# Reading a Nanobody Interface on a DUF3572 Family Protein

The target is a DUF3572 family protein from the bacterium Phaeovulum, and the sequence shown may be one domain of it. The binder is a nanobody, a single antibody domain that reaches its target mainly through three loops, CDR1 to CDR3.

Target sequence: MRIGQDTAEDLAASATIWLAGDPEIAGGFLSATGLAPEDLAQVAGDRGFLLAVLDYLLQRDDWVLAFARDQGIDPALPMLARQVLAGRAGMNWT

Starting binder sequence: QVQLVESGGGLVQAGGSLRLSCAVSGRTSDINILGWFRQAPGKEREFVATISWLYGITLYADSVKGRFTISRDTAKNMVFLQMNSLKIEDTALYYCAVSLPGRQPNARLRSTYDYWGQGTQVTVSS

Here is the predicted structure of the unmutated complex.
């Protein structure tokens, strides 16, 4: 039920590659964040960037389901990874 | 339409370094991601690293993270794999591969990649 920091970062990096492969999704992310395309590689390892990627993905249930299907993972993992990257203050046990 | 030629393989002692190169030619205008895979004798071809062509975003296999660095030069249509702190278990035939735009793929899967090189051998000795 829990994932570690490294797993959460890897999942967020996979999500970054995934959204970059669709010009509409990538364009929306760049517009929403104000990032220029040429700046992405410089920030792509940054925890704040990875968190923004997951937050963007999580805005649409259909994107979450498509990403999880493409990666062969549980659709609950993107939200869990987001919570790990945000730190313990963002975690909820229920 | 797309051709890939790897180079830079060879024999190296454990702890040493090698730099692999992949020259990409043909119809290169729509490259999505480029990756390195490797295959040891008797094993399946496994993911090593990938880089987004347009954005430079990278992803690594756990076994090479911190030791290998993938990079690209879009002006020269080249992809590189800098391999440091080499281990005997890194011995394999290393393949360069390219995915064209389409479905948003799993970069870790070999089925994601449309074109492949013939490979370059890396042999790590003790």
């Amino acid at each position: 039920m829990r994932i570690g920091q490294d797993t959460a970062e890897d999942l967020a990096a996979s999500a970054t590659i995934w959204l970059a492969g669709d010009p509409e999704i990538a364009g929306g992310f760049l517009s929403a964040t104000g990032l220029a395309p040429e700046d992405l590689a410089q920030v792509a390892g940054d925890r704040g960037f990875l968190l923004a990627v997951l937050d963007y993905l999580l805005q649409r249930d259909d994107w979450v389901l498509a990403f999880a299907r493409d990666q062969g993972i549980d659709p609950a993992l993107p939200m869990l990874a987001r919570q790990v990257l945000a730190g313990r203050a963002g975690m909820n046990w229920t | 339409q797309v051709q890939l030629v790897e180079s830079g393989g060879g024999l190296v002692q454990a702890g040493g370094s090698l730099r692999l190169s992949c020259a990409v030619s043909g119809r290169t205008s729509d490259i999505n991601i480029l990756g390195w895979f490797r295959q040891a004798p008797g094993k399946e071809r496994e993911f090593v690293a990938t880089i987004s062509w347009l954005y430079g975003i990278t992803l690594y296999a756990d076994s090479v993270k911190g030791r290998f660095t993938i990079s690209r030069d879009t002006a020269k249509n080249m992809v590189f794999l800098q391999m440091n702190s080499l281990k005997i278990e890194d011995t394999a035939l290393y393949y360069c591969a390219v995915s064209l735009p389409g479905r948003q793929p799993n970069a870790r899967l070999r089925s994601t990649y449309d074109y492949w090189g013939q490979g370059t051998q890396v042999t790590v000795s003790s």

Residues are numbered sequentially along each chain, not by an antibody scheme. All structures here are computer models, and every verdict on binding is computed from them; nothing is measured.

Where does the binder sit? The site is mostly helical. One target stretch runs from D10 through A13, I17 and W18 to A20; around it lie F29, L40, A41 and F49, with D70 and Q71 at another edge. Much of this surface is greasy, but D10 and D70 bring negative charge.

In the starting model, binder Y55, I57 and L59 in CDR2 lie against the greasy part. Binder K65, in the framework, forms a salt bridge with target D10, while binder D62 places a like charge near it. In CDR3, Q104 meets W18, G21 and D22, and N106 meets Q71. This design is the first baseline. Each step changes the current baseline, and a mutation is kept only if it is predicted to improve on it.

## 1. R108->G

What happens when CDR3 gives up the arginine at 108 for glycine, which has no side chain?

Prediction: R108->G is predicted to be damaging, so the baseline stays. R108 only brushes target D10 and S14, and G108 has no lasting contact. Binder L59 also loses its packing on A13. A likely reason is the loss of a positive charge near the acidic D10.

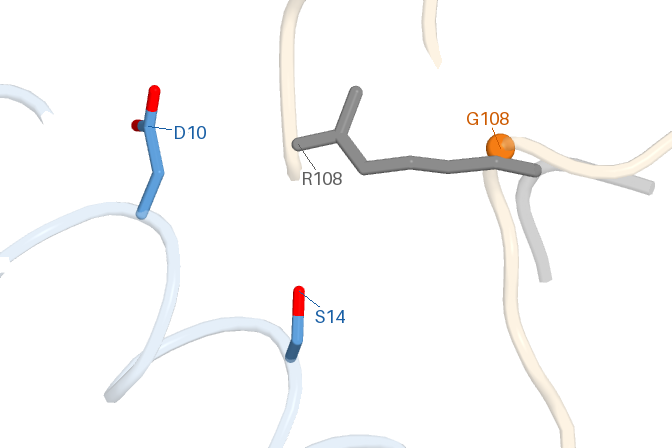
Close-up of R108->G, with the old side chain in gray, the new one in orange and target residues D10 and S14 in blue. Only one of the repeated predictions is pictured each time, with dashes for its possible hydrogen bonds; the discussion ignores those that don't recur across predictions.

## 2. N106->V

Also in CDR3, can a greasy valine stand in for the polar asparagine at 106?

Prediction: this mutation is predicted to be damaging, and the baseline is unchanged. The N106 side chain hydrogen-bonds to the backbone of target Q71 and packs against that residue. V106 touches D70 and Q71 but cannot make the hydrogen bond, which probably costs more than the new contacts return, even though binder Y55 gains T16 and F49 and L59 gains D10.

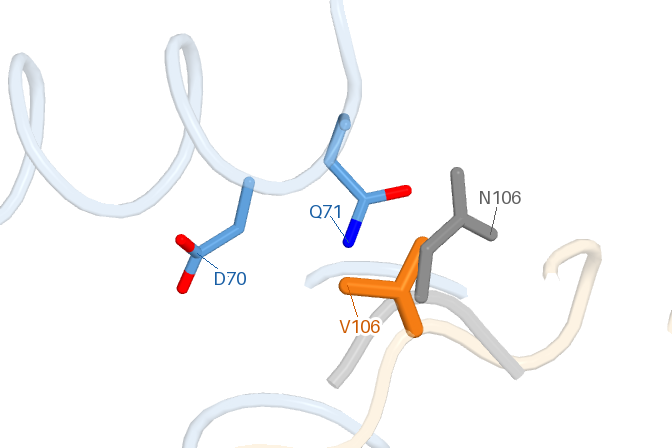
Close-up of N106->V, with target residues D70 and Q71.

## 3. L59->E

Position 59 lies at the end of CDR2. What if its leucine becomes a negatively charged glutamate?

Prediction: L59->E is predicted to be strongly damaging, and the baseline keeps L59. The leucine packs on target A13; with glutamate, the model no longer settles on a reliable placement. The inference is simple: a negative charge suits neither a greasy contact nor the neighborhood of D10.

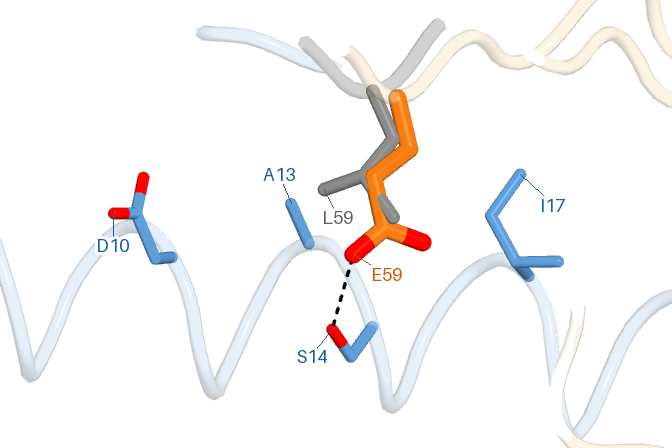
Close-up of L59->E, with target residues D10, A13, S14 and I17.

## 4. N106->K

Back to position 106. Does a long, positively charged lysine serve there?

Prediction: the swap is predicted to be strongly damaging, so N106 remains in the baseline. Asparagine's hydrogen bond to the Q71 backbone and its packing on Q71 have no dependable replacement, because the model with K106 is itself uncertain. Lysine's extra length and charge may be hard to place here.

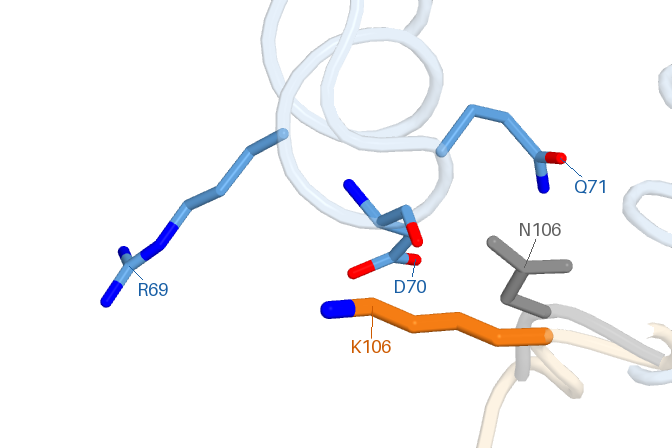
Close-up of N106->K, with target residues R69, D70 and Q71.

## 5. N106->T

What about threonine at 106, which is small and still able to hydrogen-bond?

Prediction: N106->T is predicted to be damaging, and the baseline does not move. Yet the contacts look healthy. T106 hydrogen-bonds through its side chain to the backbone of target D70 instead of Q71, and still packs on Q71. Elsewhere L59 gains D10, Q104 gains a side-chain hydrogen bond to the D22 backbone, and R108 gains a salt bridge with D10. These contacts do not explain the loss.

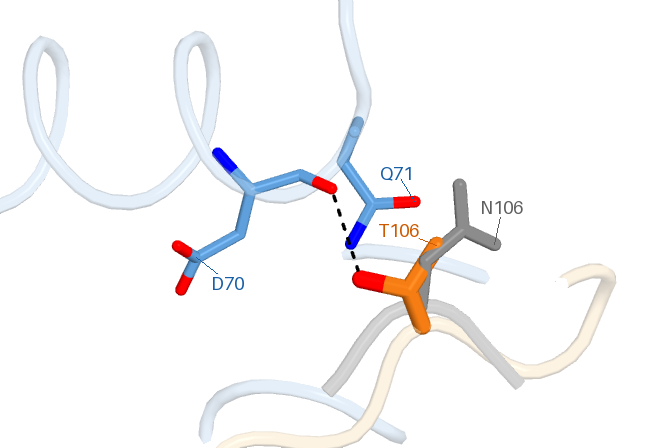
Close-up of N106->T, with target residues D70 and Q71.

## 6. N32->R

Turn to CDR1. Can the asparagine at 32 become a large, positively charged arginine?

Prediction: a damaging effect is predicted for N32->R, and the baseline stays put. Before and after, residue 32 makes only light contact with target G21. The contacts therefore leave the result unexplained, though arginine's bulk may sit awkwardly.

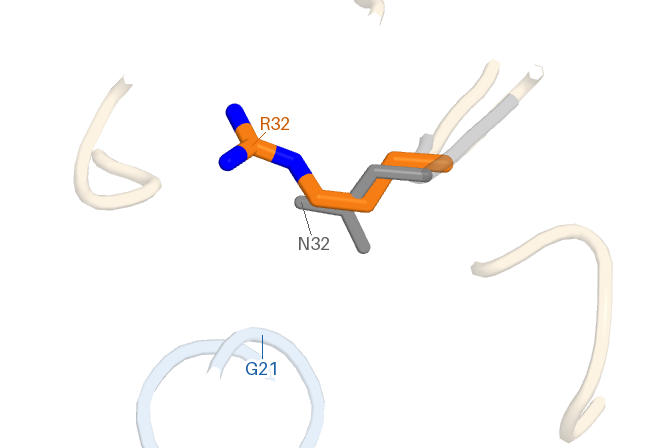
Close-up of N32->R, with target residue G21.

## 7. S52->F

In CDR2, what follows when the small serine at 52 is replaced by a bulky, aromatic phenylalanine?

Prediction: S52->F is predicted to be strongly damaging, so it is not carried forward. S52 merely grazes target I17, whereas F52 packs on both I17 and A20. But binder Y55 loses A20 and I57 loses I17, even as R108 gains a hydrogen bond to S14. The large ring probably crowds out neighbors that already use this surface.

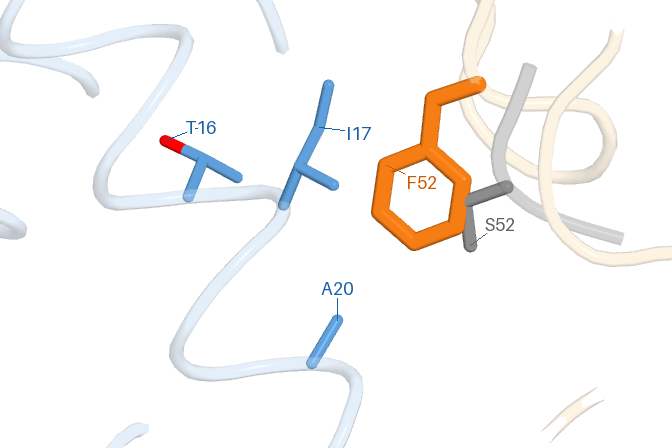
Close-up of S52->F, with target residues T16, I17 and A20.

## 8. I33->W

Isoleucine 33 is in CDR1. Would the much larger tryptophan do its job?

Prediction: this mutation is predicted to be strongly damaging, and the baseline retains I33. The isoleucine has a slight contact with target I17. With W33 the modelled complex is not reliable enough to read contacts from. Size is the likeliest problem, since both side chains are largely greasy.

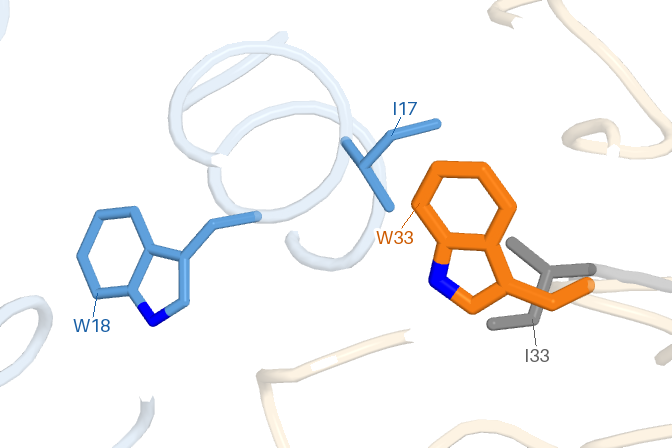
Close-up of I33->W, the variant laid onto the earlier design's pose, with target residues I17 and W18.

## 9. G56->E

CDR2 has a glycine at 56. What does a glutamate do in its place?

Prediction: G56->E is predicted to be advantageous, and it enters the baseline. G56 only skims target A41, and E56 shows no lasting contact of its own. The one recorded gain is elsewhere, where binder L59 now packs on D10. That is thin evidence, and the contacts do not really account for the improvement.

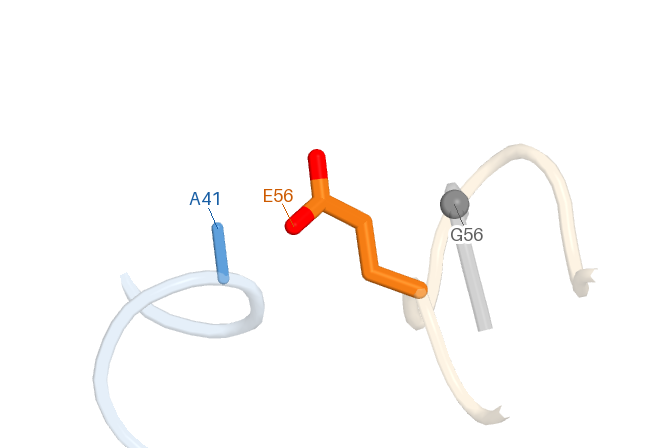
Close-up of G56->E, with target residue A41.

## 10. L59->V

With E56 in place, position 59 comes up again. Is valine, greasy but shorter, close enough to leucine?

Prediction: L59->V is predicted to be strongly damaging, so the baseline keeps its leucine. In this baseline L59 packs on target D10, A13, S14 and I17. With V59 the model loses its confident placement. Valine keeps the greasy character, so the missing size is the probable cause.

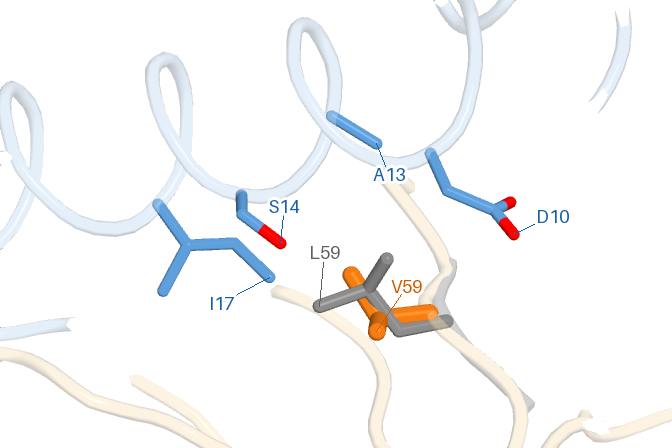
Close-up of L59->V, with target residues D10, A13, S14 and I17.

## 11. Q104->N

In CDR3, glutamine 104 can be shortened to asparagine, keeping the same polar group. Does the length matter?

Prediction: Q104->N is predicted to be tolerated, with essentially no change, and the baseline keeps Q104. Both residues pack on target W18. The shorter side chain seems to preserve the contact that counts here.

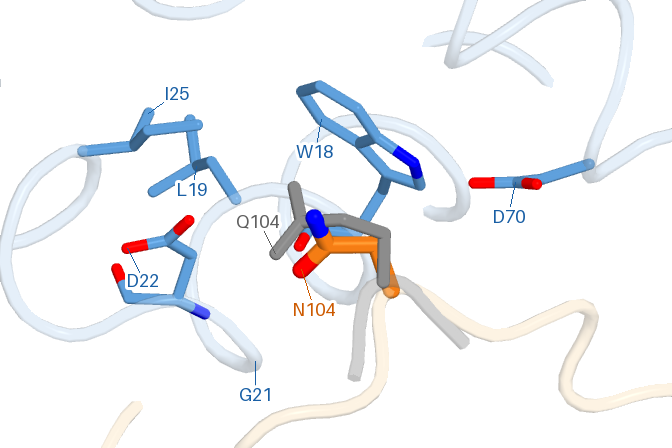
Close-up of Q104->N, with target residues W18, L19, G21, D22, I25 and D70.

## 12. L59->D

What if the leucine at 59, in CDR2, becomes aspartate, both shorter and negatively charged?

Prediction: a strongly damaging effect is predicted, and L59 stays in the baseline. Its packing on target D10, A13, S14 and I17 gives way to a model without a trustworthy arrangement. Charge next to D10 and lost greasy surface plausibly both hurt, in line with the glutamate version.

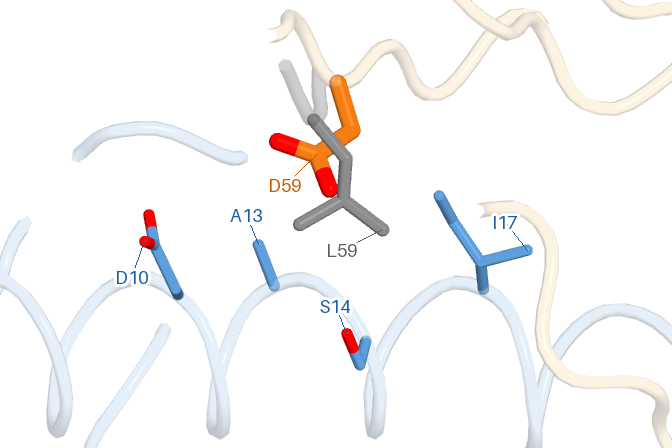
Close-up of L59->D, with target residues D10, A13, S14 and I17.

## 13. N106->D

Aspartate is nearly the same shape as asparagine but carries a negative charge. Can it replace N106 in CDR3?

Prediction: N106->D is predicted to be strongly damaging, and the baseline is retained. N106 now hydrogen-bonds through its side chain to the backbone of target D70 and packs on Q71. D106 keeps the packing and loses the hydrogen bond. Since the shape barely changes, the added charge near D70 is the likely culprit.

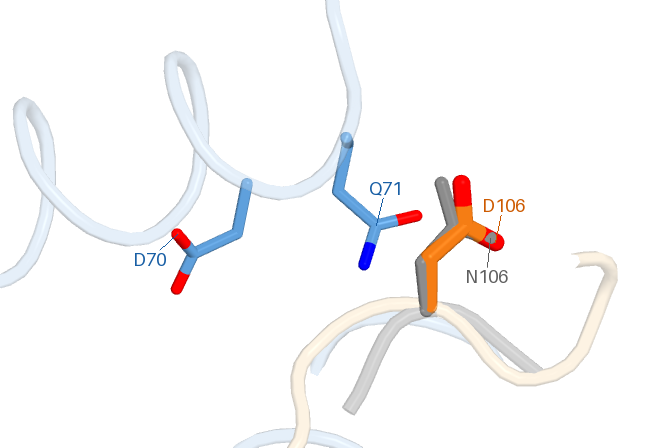
Close-up of N106->D, with target residues D70 and Q71.

## 14. I57->D

Isoleucine 57 lies in the middle of the CDR2 contact surface. What does aspartate do there?

Prediction: I57->D is predicted to be strongly damaging, so I57 stays. The isoleucine packs on target A13, T16, I17, A44 and F49, whereas D57 yields no dependable pose. A charged side chain is poorly suited to such a greasy setting.

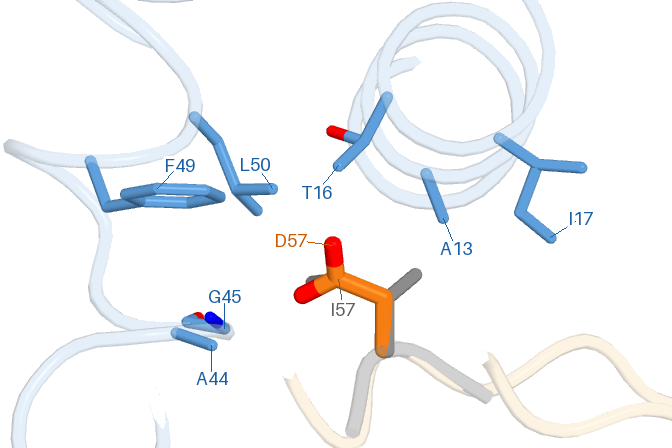
Close-up of I57->D, the variant laid onto the earlier design's pose, with target residues A13, T16, I17, A44, G45, F49 and L50.

## 15. Y55->F

Tyrosine and phenylalanine differ by one hydroxyl group. Does removing it from position 55 in CDR2 matter?

Prediction: Y55->F is predicted to be advantageous, and it joins E56 in the baseline. Y55 packs on target T16, A20, L40 and F49; F55 holds all four and adds L19 and F29. The purely greasy ring probably suits this pocket better than one carrying a polar group.

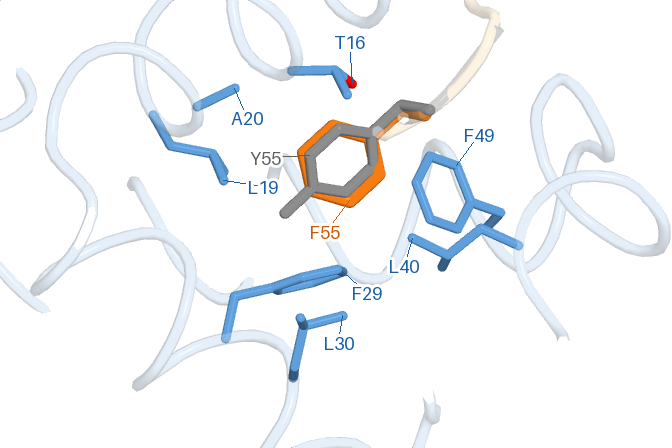
Close-up of Y55->F, with target residues T16, L19, A20, F29, L30, L40 and F49.

## 16. N32->T

Can CDR1 position 32 accept threonine, a smaller change than arginine?

Prediction: N32->T is predicted to be damaging, and the baseline is left alone. N32 lightly touches target I17, A20 and G21; T32 keeps only A20 and G21. Binder R108 also loses its salt bridge with D10. That lost charge pairing may contribute, though why a change at 32 should disturb it is unclear.

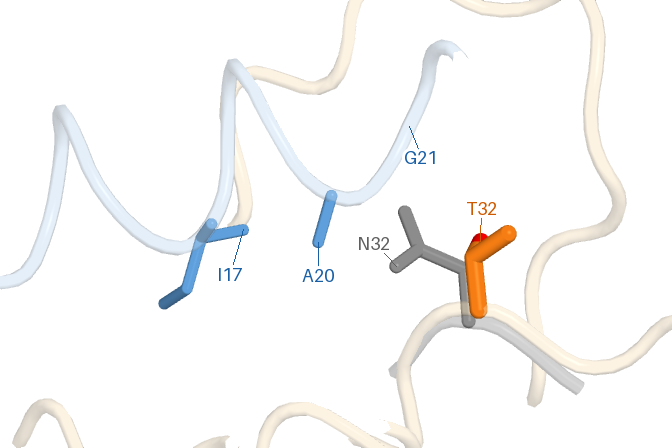
Close-up of N32->T, with target residues I17, A20 and G21.

## 17. R103->Q

In CDR3, what if R103 loses its positive charge and becomes glutamine?

Prediction: this mutation is predicted to be neutral, and the baseline keeps R103. Either residue just touches target G21. Binder I57 loses its packing on A44, evidently without much consequence. The charge at 103 appears to have no important partner.

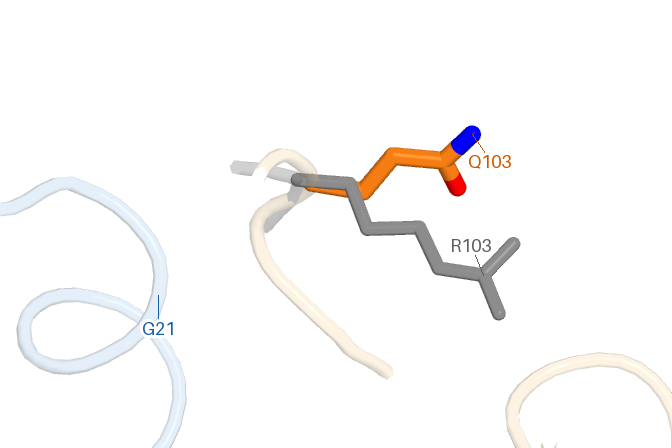
Close-up of R103->Q, with target residue G21.

## 18. I57->V

Aspartate has been tried at 57 in CDR2. What about valine, which is greasy but slightly smaller than isoleucine?

Prediction: I57->V is predicted to be advantageous, and it is added to F55 and E56 in the baseline. I57 packs on target A13, T16 and A44. V57 keeps A13 and T16, gives up A44, and gains I17 and F49. A slightly smaller greasy side chain may simply fit better here.

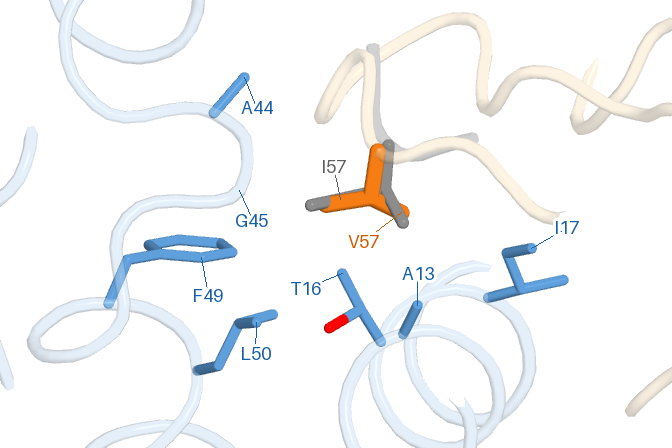
Close-up of I57->V, with target residues A13, T16, I17, A44, G45, F49 and L50.

## 19. R110->P

Farther along CDR3, does the arginine at 110 need to be there, or will proline do?

Prediction: R110->P is predicted to be tolerated, making no real difference, so the baseline keeps R110. Neither side chain has a lasting contact with the target, which fits the flat result.

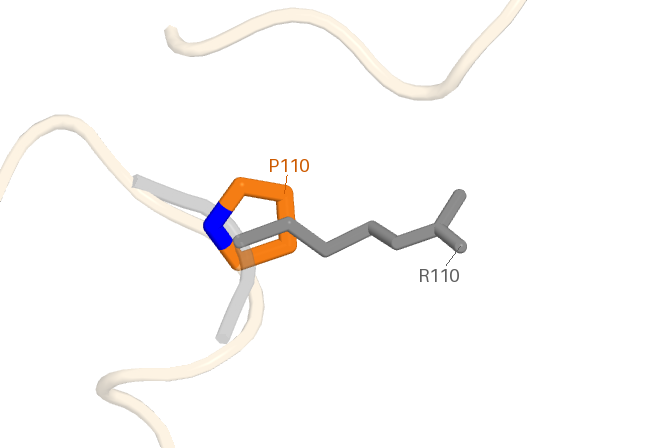
Close-up of R110->P, where no target residue is close enough to be drawn.

## The final design

The overall best is the starting design with Y55->F/G56->E/I57->V, and it is predicted to be far better than the start.

Final binder sequence: QVQLVESGGGLVQAGGSLRLSCAVSGRTSDINILGWFRQAPGKEREFVATISWLFEVTLYADSVKGRFTISRDTAKNMVFLQMNSLKIEDTALYYCAVSLPGRQPNARLRSTYDYWGQGTQVTVSS

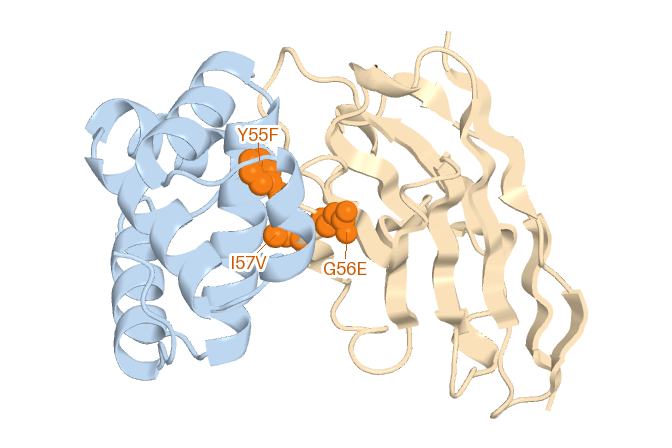
The whole final complex, with the target in pale blue, the binder in pale orange and the side chains that differ from the start as orange spheres.

## What this target wants from a binder

What should we take away? The predictions favor a greasy CDR2 centered on three positions. Position 55 wants a flat aromatic ring, with phenylalanine favored over tyrosine, to fill the pocket formed by target T16, L19, A20, A26, F29, L40 and F49. Position 57 wants a compact greasy side chain, valine over isoleucine, and not aspartate. Position 59 wants leucine itself: valine, glutamate and aspartate all fare much worse, so both size and greasy character seem to matter beside A13 and I17.

At 56, glutamate is favored over glycine. It packs on target A41 in the final model, but the reason for its benefit remains uncertain.

Around target D10, positive charge looks useful. Binder K65 and R108 both form salt bridges with it in the final model, and removing the R108 side chain is predicted to hurt. K65 was never varied, so its value is inferred from contact alone.

In CDR3, position 106 favors asparagine, whose side chain hydrogen-bonds to the D70 backbone while packing on Q71. Valine, threonine, lysine and aspartate are all predicted to be worse. Threonine shows that a hydrogen bond alone is not enough. Position 104 has more freedom, as glutamine and asparagine both rest on W18, and the single changes tried at 103 and 110 matter little.

What should be avoided? The predictions argue against negative charge at 57, 59 or 106, and against the bulky replacements tried at 33 and 52. At 32, asparagine is preferred to arginine or threonine, for reasons the contacts do not settle.